The starting design is a 69-residue minibinder with three helices, set against a DinB-like domain-containing protein from Flavobacteriaceae.

Starting design: GLSLSEFFSSVAKNPEIQKKIIRDSLENKEKRLKQFKKKLSPEAYKEYKEYMEEKMEKLRELLKKIENQ

Target, possibly one domain of the full protein: MEYTFDICLKNRHLLERFIKSHTLEELNKIPDGFNNNIIWNIGHSIATQQLLTYGLSGLTPSVSMEFINSYKKGTKPERDVTQEEVCLMHEMLFDTLKTLQRDYKAGIFKDFKEYTLSTTGGTLSKVEHGLDFNNFHEGLHLGCIIQLSKLVKD

Here is the predicted structure of the unmutated complex.
């Protein structure tokens, strides 16, 4: 799994670049024709990884349930996030991955609820499948962020 | 990234928000320790507990400093 974690780390650095290169207003902007913004896609990437690993394993995530419920599948921005919230999410990009990698090496992910993905129709049956799918999913949302960035910078 | 102390001094300066962040983090870590004790061998849990208690102690120290302001 080392390569899978390395890919996730590299993607988290790409997400960090968007935080560093956009104003608070740009991060919050919902362009015409879109239902969300850059900062929601970043939060969604963090929340979904937690659900695909800890959630499907019946374990408490390393982030609050308030955060999960704000960014999980089916949510959208209900208000602008504050600069404080952006800075906290910036820290979570790396803290969540570091914690997840330590927990994985500790062997905590023993039980896993089988889950059929709505996106691909594929089945996840162990945490390694969740980790692999997470990299694909974060890639999809990185693509969304790239397009949103072009629109908010125009 | 910023350390939690740097984040509090430069970004989240409201003491009530700072205390909430710390208390929520401590509660999360306590829940996770209880779950992990049931799922890890005694040897693996001992190592994990030492790691987690170190982080929790640092959070308790920071909370105490904020409460004494």
């Amino acid at each position: 799994m080392e390569y899978t974690f390395d890919i996730c780390l590299k993607n988290r650095h790409l997400l960090e670049r968007f935080i560093k290169s956009h104003t608070l207003e740009e991060l919050n902007k919902i362009p015409d024709g879109f239902n969300n913004n850059i900062i929601w896609n970043i939060g969604h990437s963090i929340a979904t990884q937690q659900l695909l690993t800890y959630g499907l394993s019946g374990l408490t995530p390393s982030v609050s349930m308030e955060f999960i419920n704000s960014y999980k599948k089916g949510t959208k921005p209900e208000r602008d996030v504050t600069q404080e919230e952006v800075c906290l999410m910036h820290e979570m990009l790396f803290d969540t991955l570091k914690t997840l990698q330590r927990d994985y090496k500790a062997g905590i992910f023993k039980d896993f609820k089988e889950y059929t993905l709505s996106t691909t129709g594929g089945t996840l049956s162990k945490v390694e499948h969740g980790l692999d799918f997470n990299n694909f999913h974060e890639g999809l949302h990185l693509g969304c962020i790239i397009q949103l960035s072009k629109l908010v910078k125009d | 990234g910023l350390s939690l102390s740097e984040f509090f001094s430069s970004v989240a300066k409201n003491p009530e928000i700072q205390k909430k962040i710390i208390r929520d983090s401590l509660e999360n870590k306590e829940k996770r320790l209880k779950q992990f004790k049931k799922k890890l061998s005694p040897e693996a849990y001992k190592e994990y507990k030492e790691y987690m208690e170190e982080k929790m102690e640092k959070l308790r120290e920071l909370l105490k400093k904020i409460e004494n302001q």

All structures and outcomes here come from computation, and none from measurement.

On binder helix 1, F7 and V11 lie against a target helix carrying E84, C87 and L88. Helix 2 runs N28, R32 and Q35 along the target's L59–S62 loop and sets F36 and K39 against target I108. Helix 3 brings Y48 and Y51 to target D103 and R102. Each design is compared with its parent, the best design so far.

Problem: Binder F7 rests on target C87 and L88, A44 has no stable contact, and Y48 hydrogen-bonds to target D103. Does F7H+A44V+Y48K leave the predicted affinity intact?

Solution: No, predicted affinity drops, and the parent stays. H7 loses hold of the target, V44 grazes target A106, and K48 forms a salt bridge with target D103. Polar histidine may suit the nonpolar patch poorly, though its effect is not isolated.

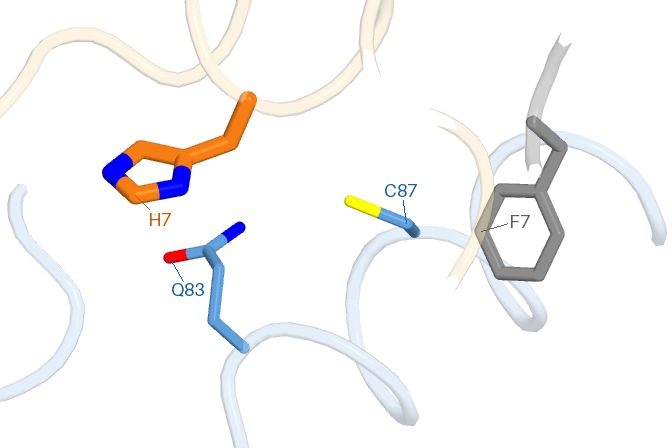
F7H near target Q83 and C87, with the parent overlaid on the new pose (old side chain gray, new orange, target residues blue). Here and below, any dashes link polar atoms that lie close in one sampled model; a bond that most other predictions lack is treated as absent in the text.

Problem: Binder L2 makes a backbone hydrogen bond to target E91, while S25 on helix 2 has no regular partner. Is L2K+S25Q expected to increase affinity?

Solution: Yes, an increase is expected, and this design becomes the parent. Both new residues brush target E91, and Q25 also reaches target L88. Binder L4 gains target L88 and E91, while F7 trades target L88 for H90. The benefit may come from helix 1 resettling, with lysine's charge suiting the acidic surface.

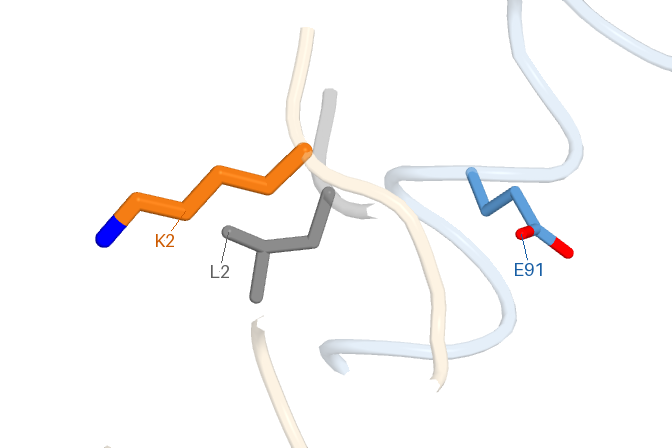
L2K beside target E91.

Problem: Binder N14, in the loop after helix 1, makes a backbone hydrogen bond to target E84. D24 sits near the like-charged target E66, and Q35 hydrogen-bonds to target G58 and T60. Would N14E+D24N+Q35S be preferred over the parent?

Solution: No, the parent is predicted to bind far better. The variant cannot be placed reliably. D24N should ease repulsion, but E14 adds an acid near target E84, and serine may be too short to replace Q35.

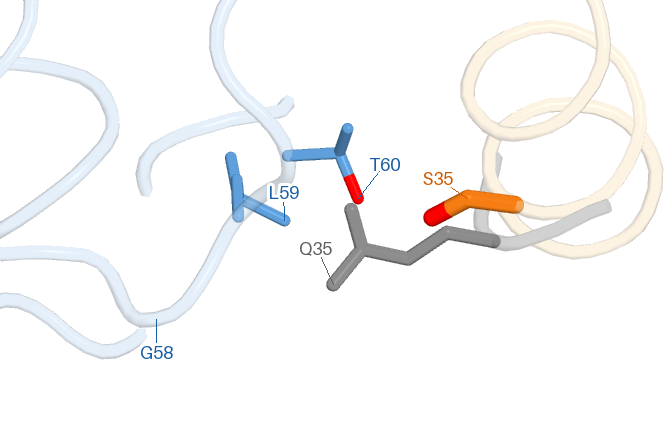
Q35S with target G58, L59 and T60.

Problem: Would N14H alone, at the loop residue whose backbone bonds to target E84, make the binder better?

Solution: Probably not; it looks worse. H14 touches target E84 and hydrogen-bonds to it, but L4 loses target L88 and E91, and F7 loses target H90. The ring seems to gain its local contact at the expense of helix 1.

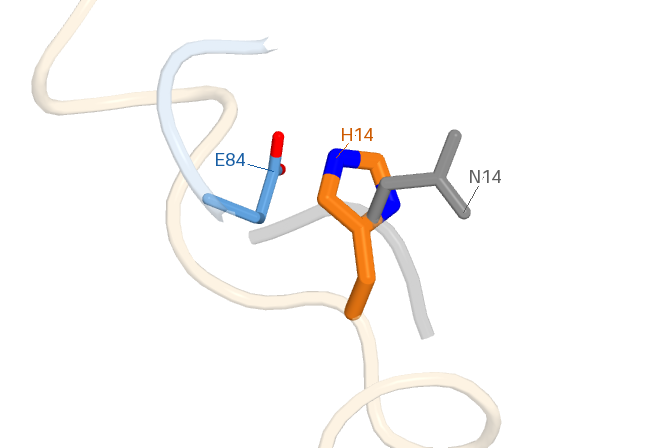
N14H beside target E84.

Problem: Binder R32 lies on target T60 and S62, bonds to the T60 backbone and forms a salt bridge with target D103. F36 contacts target D103 and I108. What does R32I+F36Y do to predicted affinity?

Solution: The pair lowers predicted affinity. I32 retains only a contact with target T60, while Y36 meets target L59 and I108 and takes over the backbone bond. The cost could be the lost salt bridge or a hydroxyl in a largely nonpolar site; this design cannot separate them.

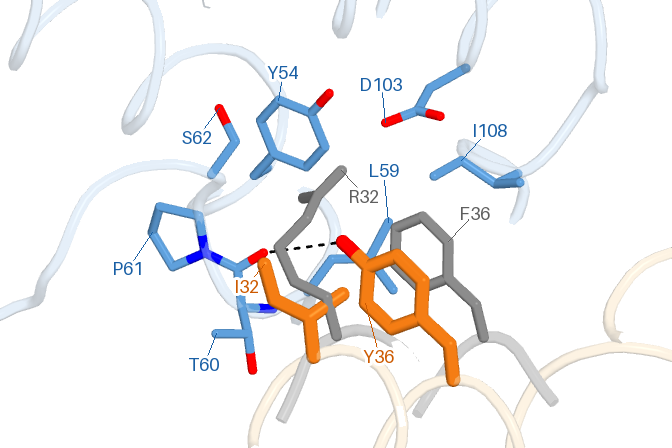
R32I+F36Y among target L59, T60, S62, D103 and I108.

Problem: Binder K2 skims target E91, and R32 links the target loop to D103. K39 lies across target L59 and I108, with a backbone bond to target K110. Is predicted binding better after K2L+R32I+K39R, or not?

Solution: It is predicted to be far worse. No dependable bound structure emerges, so contacts cannot explain the loss. Removing two positive charges that face acidic target residues may contribute.

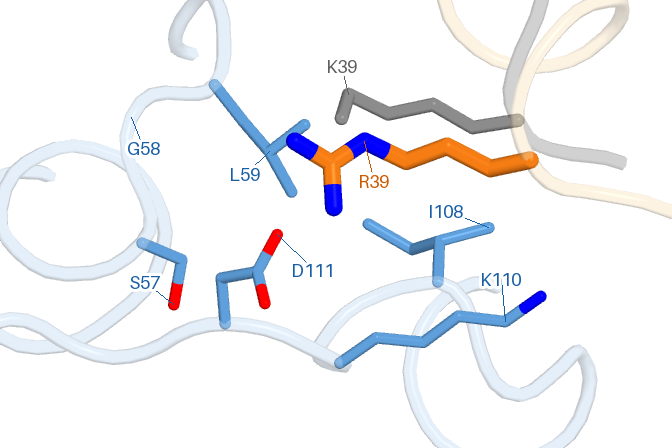
K39R near target L59, I108, K110 and D111.

Problem: Does K39F, replacing the helix 2 lysine that covers target L59 and I108, leave the predicted affinity intact?

Solution: Yes, predicted affinity is about the same, and the parent keeps K39. F39 rests against target L59, I108 and K110. A ring can apparently stand in for lysine's hydrocarbon stem, suggesting that nonpolar contact matters more here than charge.

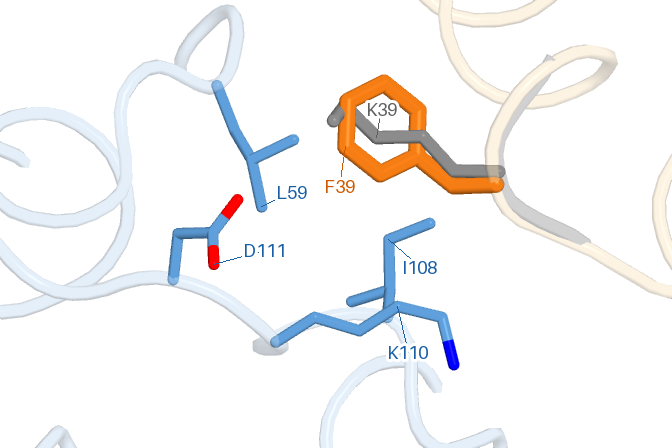
K39F with target L59, I108 and K110.

Problem: Binder N28 hydrogen-bonds to the target backbone at P61 and V63, as Q35 does at G58 and T60. K55 on helix 3 pairs with target D95. Is N28Y+Q35M+K55F expected to increase affinity?

Solution: No; a large decrease is expected, and the binder's placement becomes uncertain. Exposed backbone and a carboxylate call for polar partners, so exchanging two amides and a lysine for greasier groups plausibly leaves them unsatisfied.

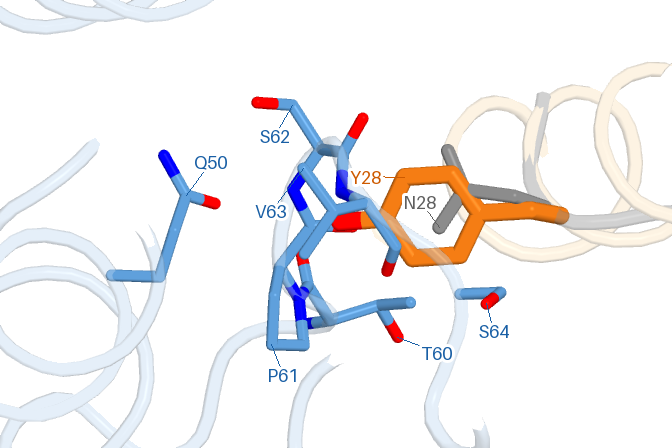
N28Y near target P61, S62 and V63, with the variant overlaid on the parent's pose.

Problem: Binder Q18 on helix 2 only grazes target E84, as E47 on helix 3 does target R102. Would Q18N+E47G be preferred over the parent?

Solution: No, the parent is predicted to bind better. N18 settles against target E84 and G47 makes no lasting contact, while helix 1 loses its bond to target E91 and its contact with H90. Glycine may destabilize helix 3, although either mutation could be responsible.

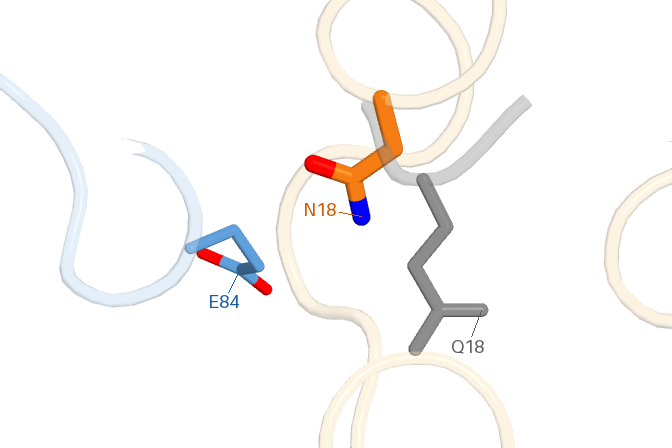
Q18N beside target E84.

Problem: Binder L4 contacts target L88 and E91, N14 bonds to target E84, and E47 lightly touches target R102. Would L4F+N14S+E47K make the binder better?

Solution: Probably not; it looks far worse. None of the new residues holds a contact, and binder F8, A12 and K13 all lose target E84. Helix 1 and its loop appear to shift, perhaps from extra bulk at position 4 or the missing asparagine.

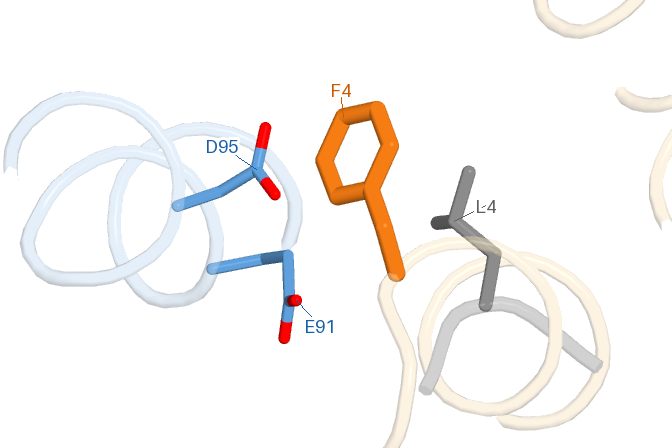
L4F with target E91 and D95, the parent overlaid on the new pose.

Problem: On binder helix 2, I21 leans on target E84 and L88, and N28 bonds to the target loop's backbone. What does I21N+N28Y do to predicted affinity?

Solution: It lowers predicted affinity sharply, leaving no trustworthy pose. A polar group now faces a leucine and a bulky ring replaces a compact amide, and either could hurt. N28Y has appeared in both this loss and an earlier one, but never alone.

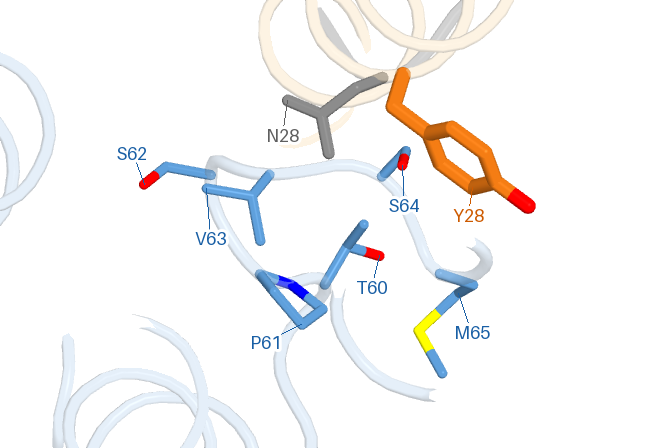
N28Y along the target stretch from T60 to M65.

Problem: Binder K2 is just within reach of target E91, and I21 sits against target E84 and L88. Is predicted binding better after K2I+I21M, or not?

Solution: No, the prediction is much worse. Neither new residue stays in touch with the target, and L4 and F7 lose the contacts that arrived with L2K+S25Q. That seating may depend on lysine's charge, on the branched shape of I21, or on both.

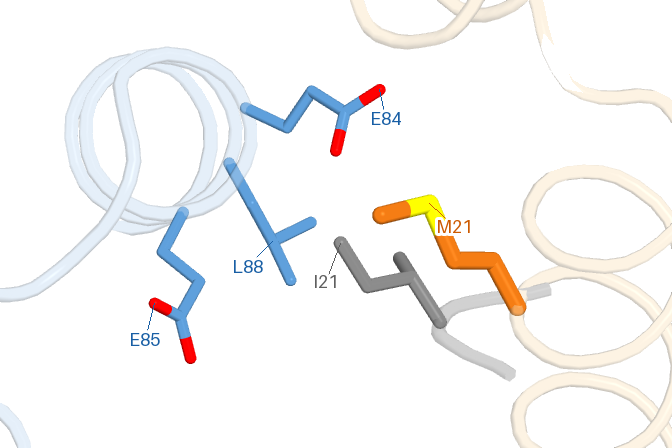
I21M near target E84, E85 and L88.

Problem: Binder F7 on helix 1 lies against target C87 and H90. Does F7L leave the predicted affinity intact?

Solution: Predicted affinity actually increases, and F7L joins the parent. L7 keeps both contacts and adds target E91. Binder F8 gains target C87, though L4 loosens from target L88. The smaller, still nonpolar leucine probably fits this helical surface more closely and makes room for F8.

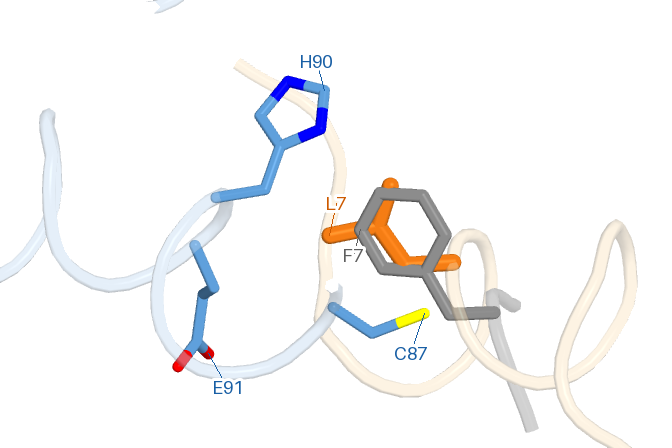
F7L with target C87, H90 and E91.

Problem: Binder L7 touches target C87, H90 and E91, Q35 bonds to target G58 and T60, and F36 meets target D103 and I108. Is L7F+Q35Y+F36Y expected to increase affinity?

Solution: No; a large decrease is expected, with no reliable bound arrangement. L7F reverses a predicted gain, and adjacent tyrosines may crowd the target loop while removing the amide that bonded to it.

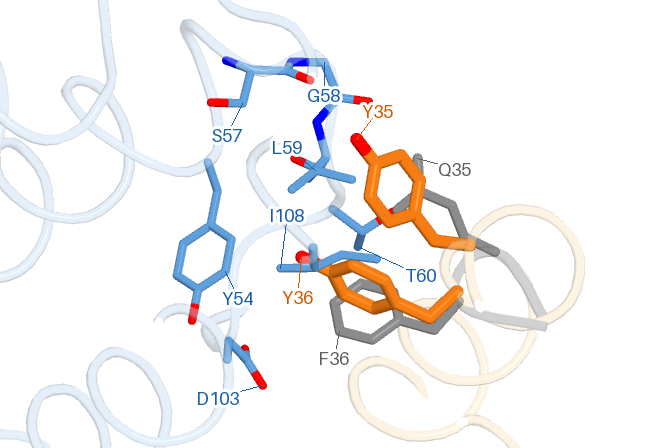
Q35Y+F36Y near target G58, L59, T60 and I108, with the variant overlaid on the parent's pose.

Problem: Binder N14 still makes its backbone bond to target E84. Would the N14Y variant be preferred over the parent?

Solution: No, the parent is predicted to bind far better. Y14 lies against target T82 instead, L7 loses target H90 and E91, and F8 loses target C87. As with histidine, a ring in this loop seems to displace helix 1. The design with small serine also fared badly, so asparagine's particular geometry may matter.

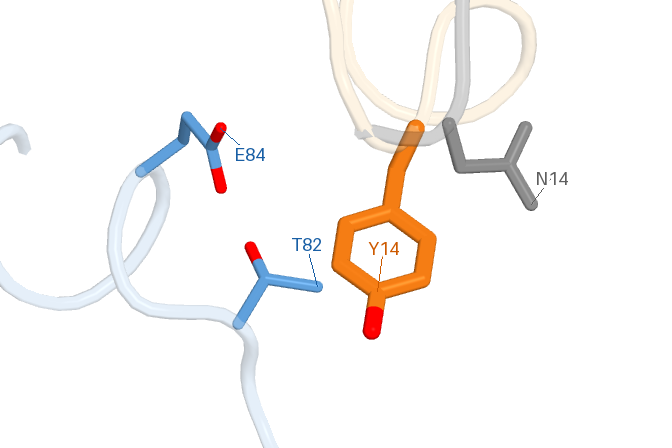
N14Y with target T82 and E84, the parent overlaid on the new pose.

Problem: Binder L4 makes only glancing contact with target C87, L88 and E91. Would L4Q make the binder better?

Solution: Probably not; it looks far worse. Q4 rests on target E91, but L7 loses target H90 and F8 loses target E84 and C87. Leucine's nonpolar shape probably helps position the whole helix, even when its own contacts are light.

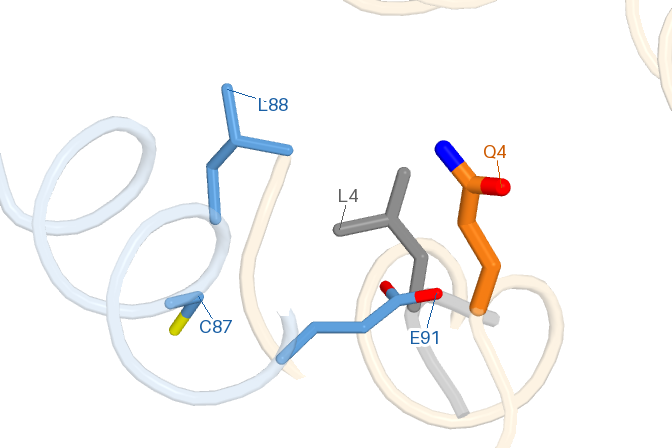
L4Q near target C87, L88 and E91.

Problem: Binder L4 skims target C87, L88 and E91, Q25 now hydrogen-bonds to target E91, and L40, in the loop after helix 2, touches target I108. What does L4I+Q25G+L40F do to predicted affinity?

Solution: It lowers predicted affinity greatly. F40 adds target A106, but I4 and G25 have no stable contacts, and L7 moves from target H90 and E91 toward L88. Isoleucine's different branching or the loss of the Q25 bond could unseat helix 1.

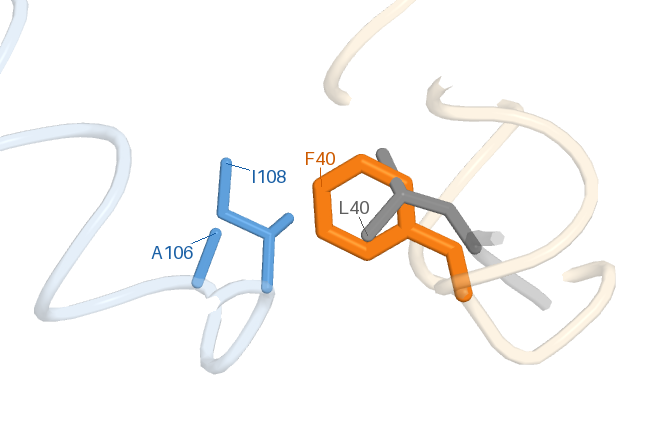
L40F with target A106 and I108.

Problem: Binder F8 covers target E84 and C87, and Q18 brushes target E84. Is predicted binding better after F8Y+Q18M, or not?

Solution: No, it is predicted to be far worse. Neither replacement keeps a contact, L7 loses target H90 and E91, and V11 loses target Q83. The snug site around F8 may not accommodate a hydroxyl, though Q18M could also contribute.

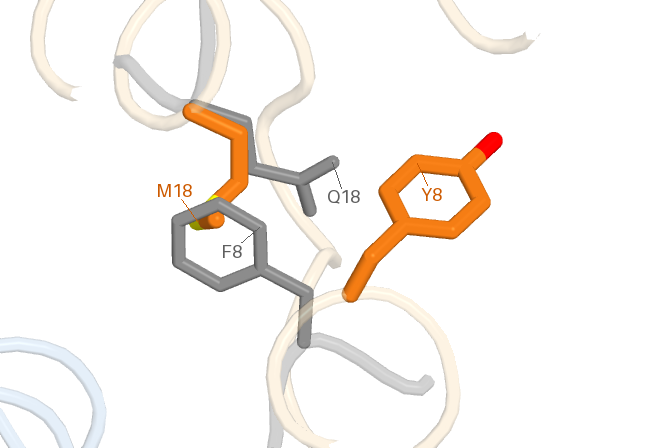
F8Y+Q18M, with the parent overlaid on the new pose and no target residue near enough to draw.

Problem: Binder R32 bonds to the target T60 backbone and pairs with target D103, Q35 bonds to target G58 and T60, and A44 has no regular partner. Does R32I+Q35N+A44Q leave the predicted affinity intact?

Solution: Predicted affinity actually increases, and all three mutations are kept. I32 lies on target T60 and S62, N35 hydrogen-bonds to both the backbone and side chain of target T60, and Q44 bonds to the backbone of target A106. Some polar links elsewhere disappear, including Q25 to target E91. R32I also appeared in losing designs, so its effect may depend on its companions: the shorter amide and the new helix 3 bond could offset the lost salt bridge.

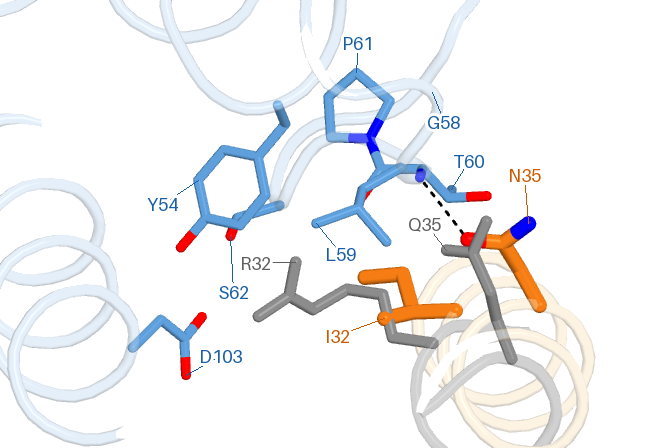
R32I+Q35N beside target L59, T60, S62 and D103.

This last design is the best overall. It carries L2K+F7L+S25Q+R32I+Q35N+A44Q, has a confidently modelled interface, and is predicted to bind far better than the start.

Final design: GKSLSELFSSVAKNPEIQKKIIRDQLENKEKILKNFKKKLSPEQYKEYKEYMEEKMEKLRELLKKIENQ

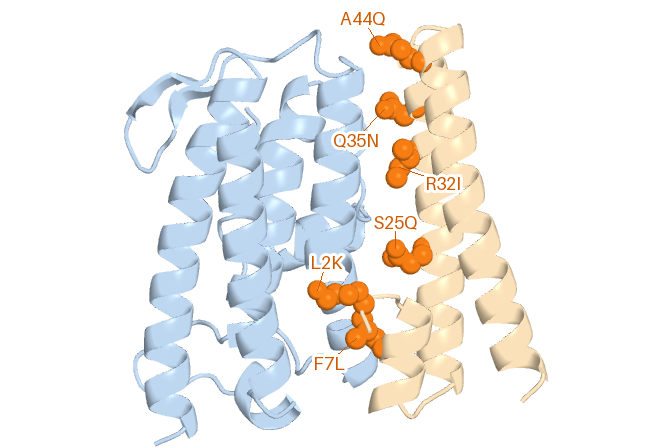
The final complex, with the target pale blue, the binder pale orange and side chains that differ from the start as orange spheres.

Against the target helix bearing E84, C87, L88, H90 and E91, the predictions favor closely fitted nonpolar side chains: binder L4, L7, F8 and I21. Single mutations support leucine over phenylalanine at position 7 and over glutamine at position 4. They also favor asparagine over histidine or tyrosine at position 14, where the binder's loop backbone bonds to target E84. K2 and Q25 are favored as a pair.

Along the target's L59–S62 loop, the predictions favor amides at binder positions 28 and 35, with F36 and L40 covering nearby target I108. Position 39 accepts lysine or phenylalanine, and I32 is favored in company with N35 and Q44. Helix 3 adds polar links from Q44, Y51 and K55 to target A106, T99 and D95, respectively.

On evidence from combined mutations only, the predictions disfavor tyrosine at binder positions 8, 28, 35 and 36, glycine within the helices, and replacing K2 or I21. Above all, they disfavor changes that pull helix 1 away from target H90 and E91, even when the new side chain gains a contact of its own.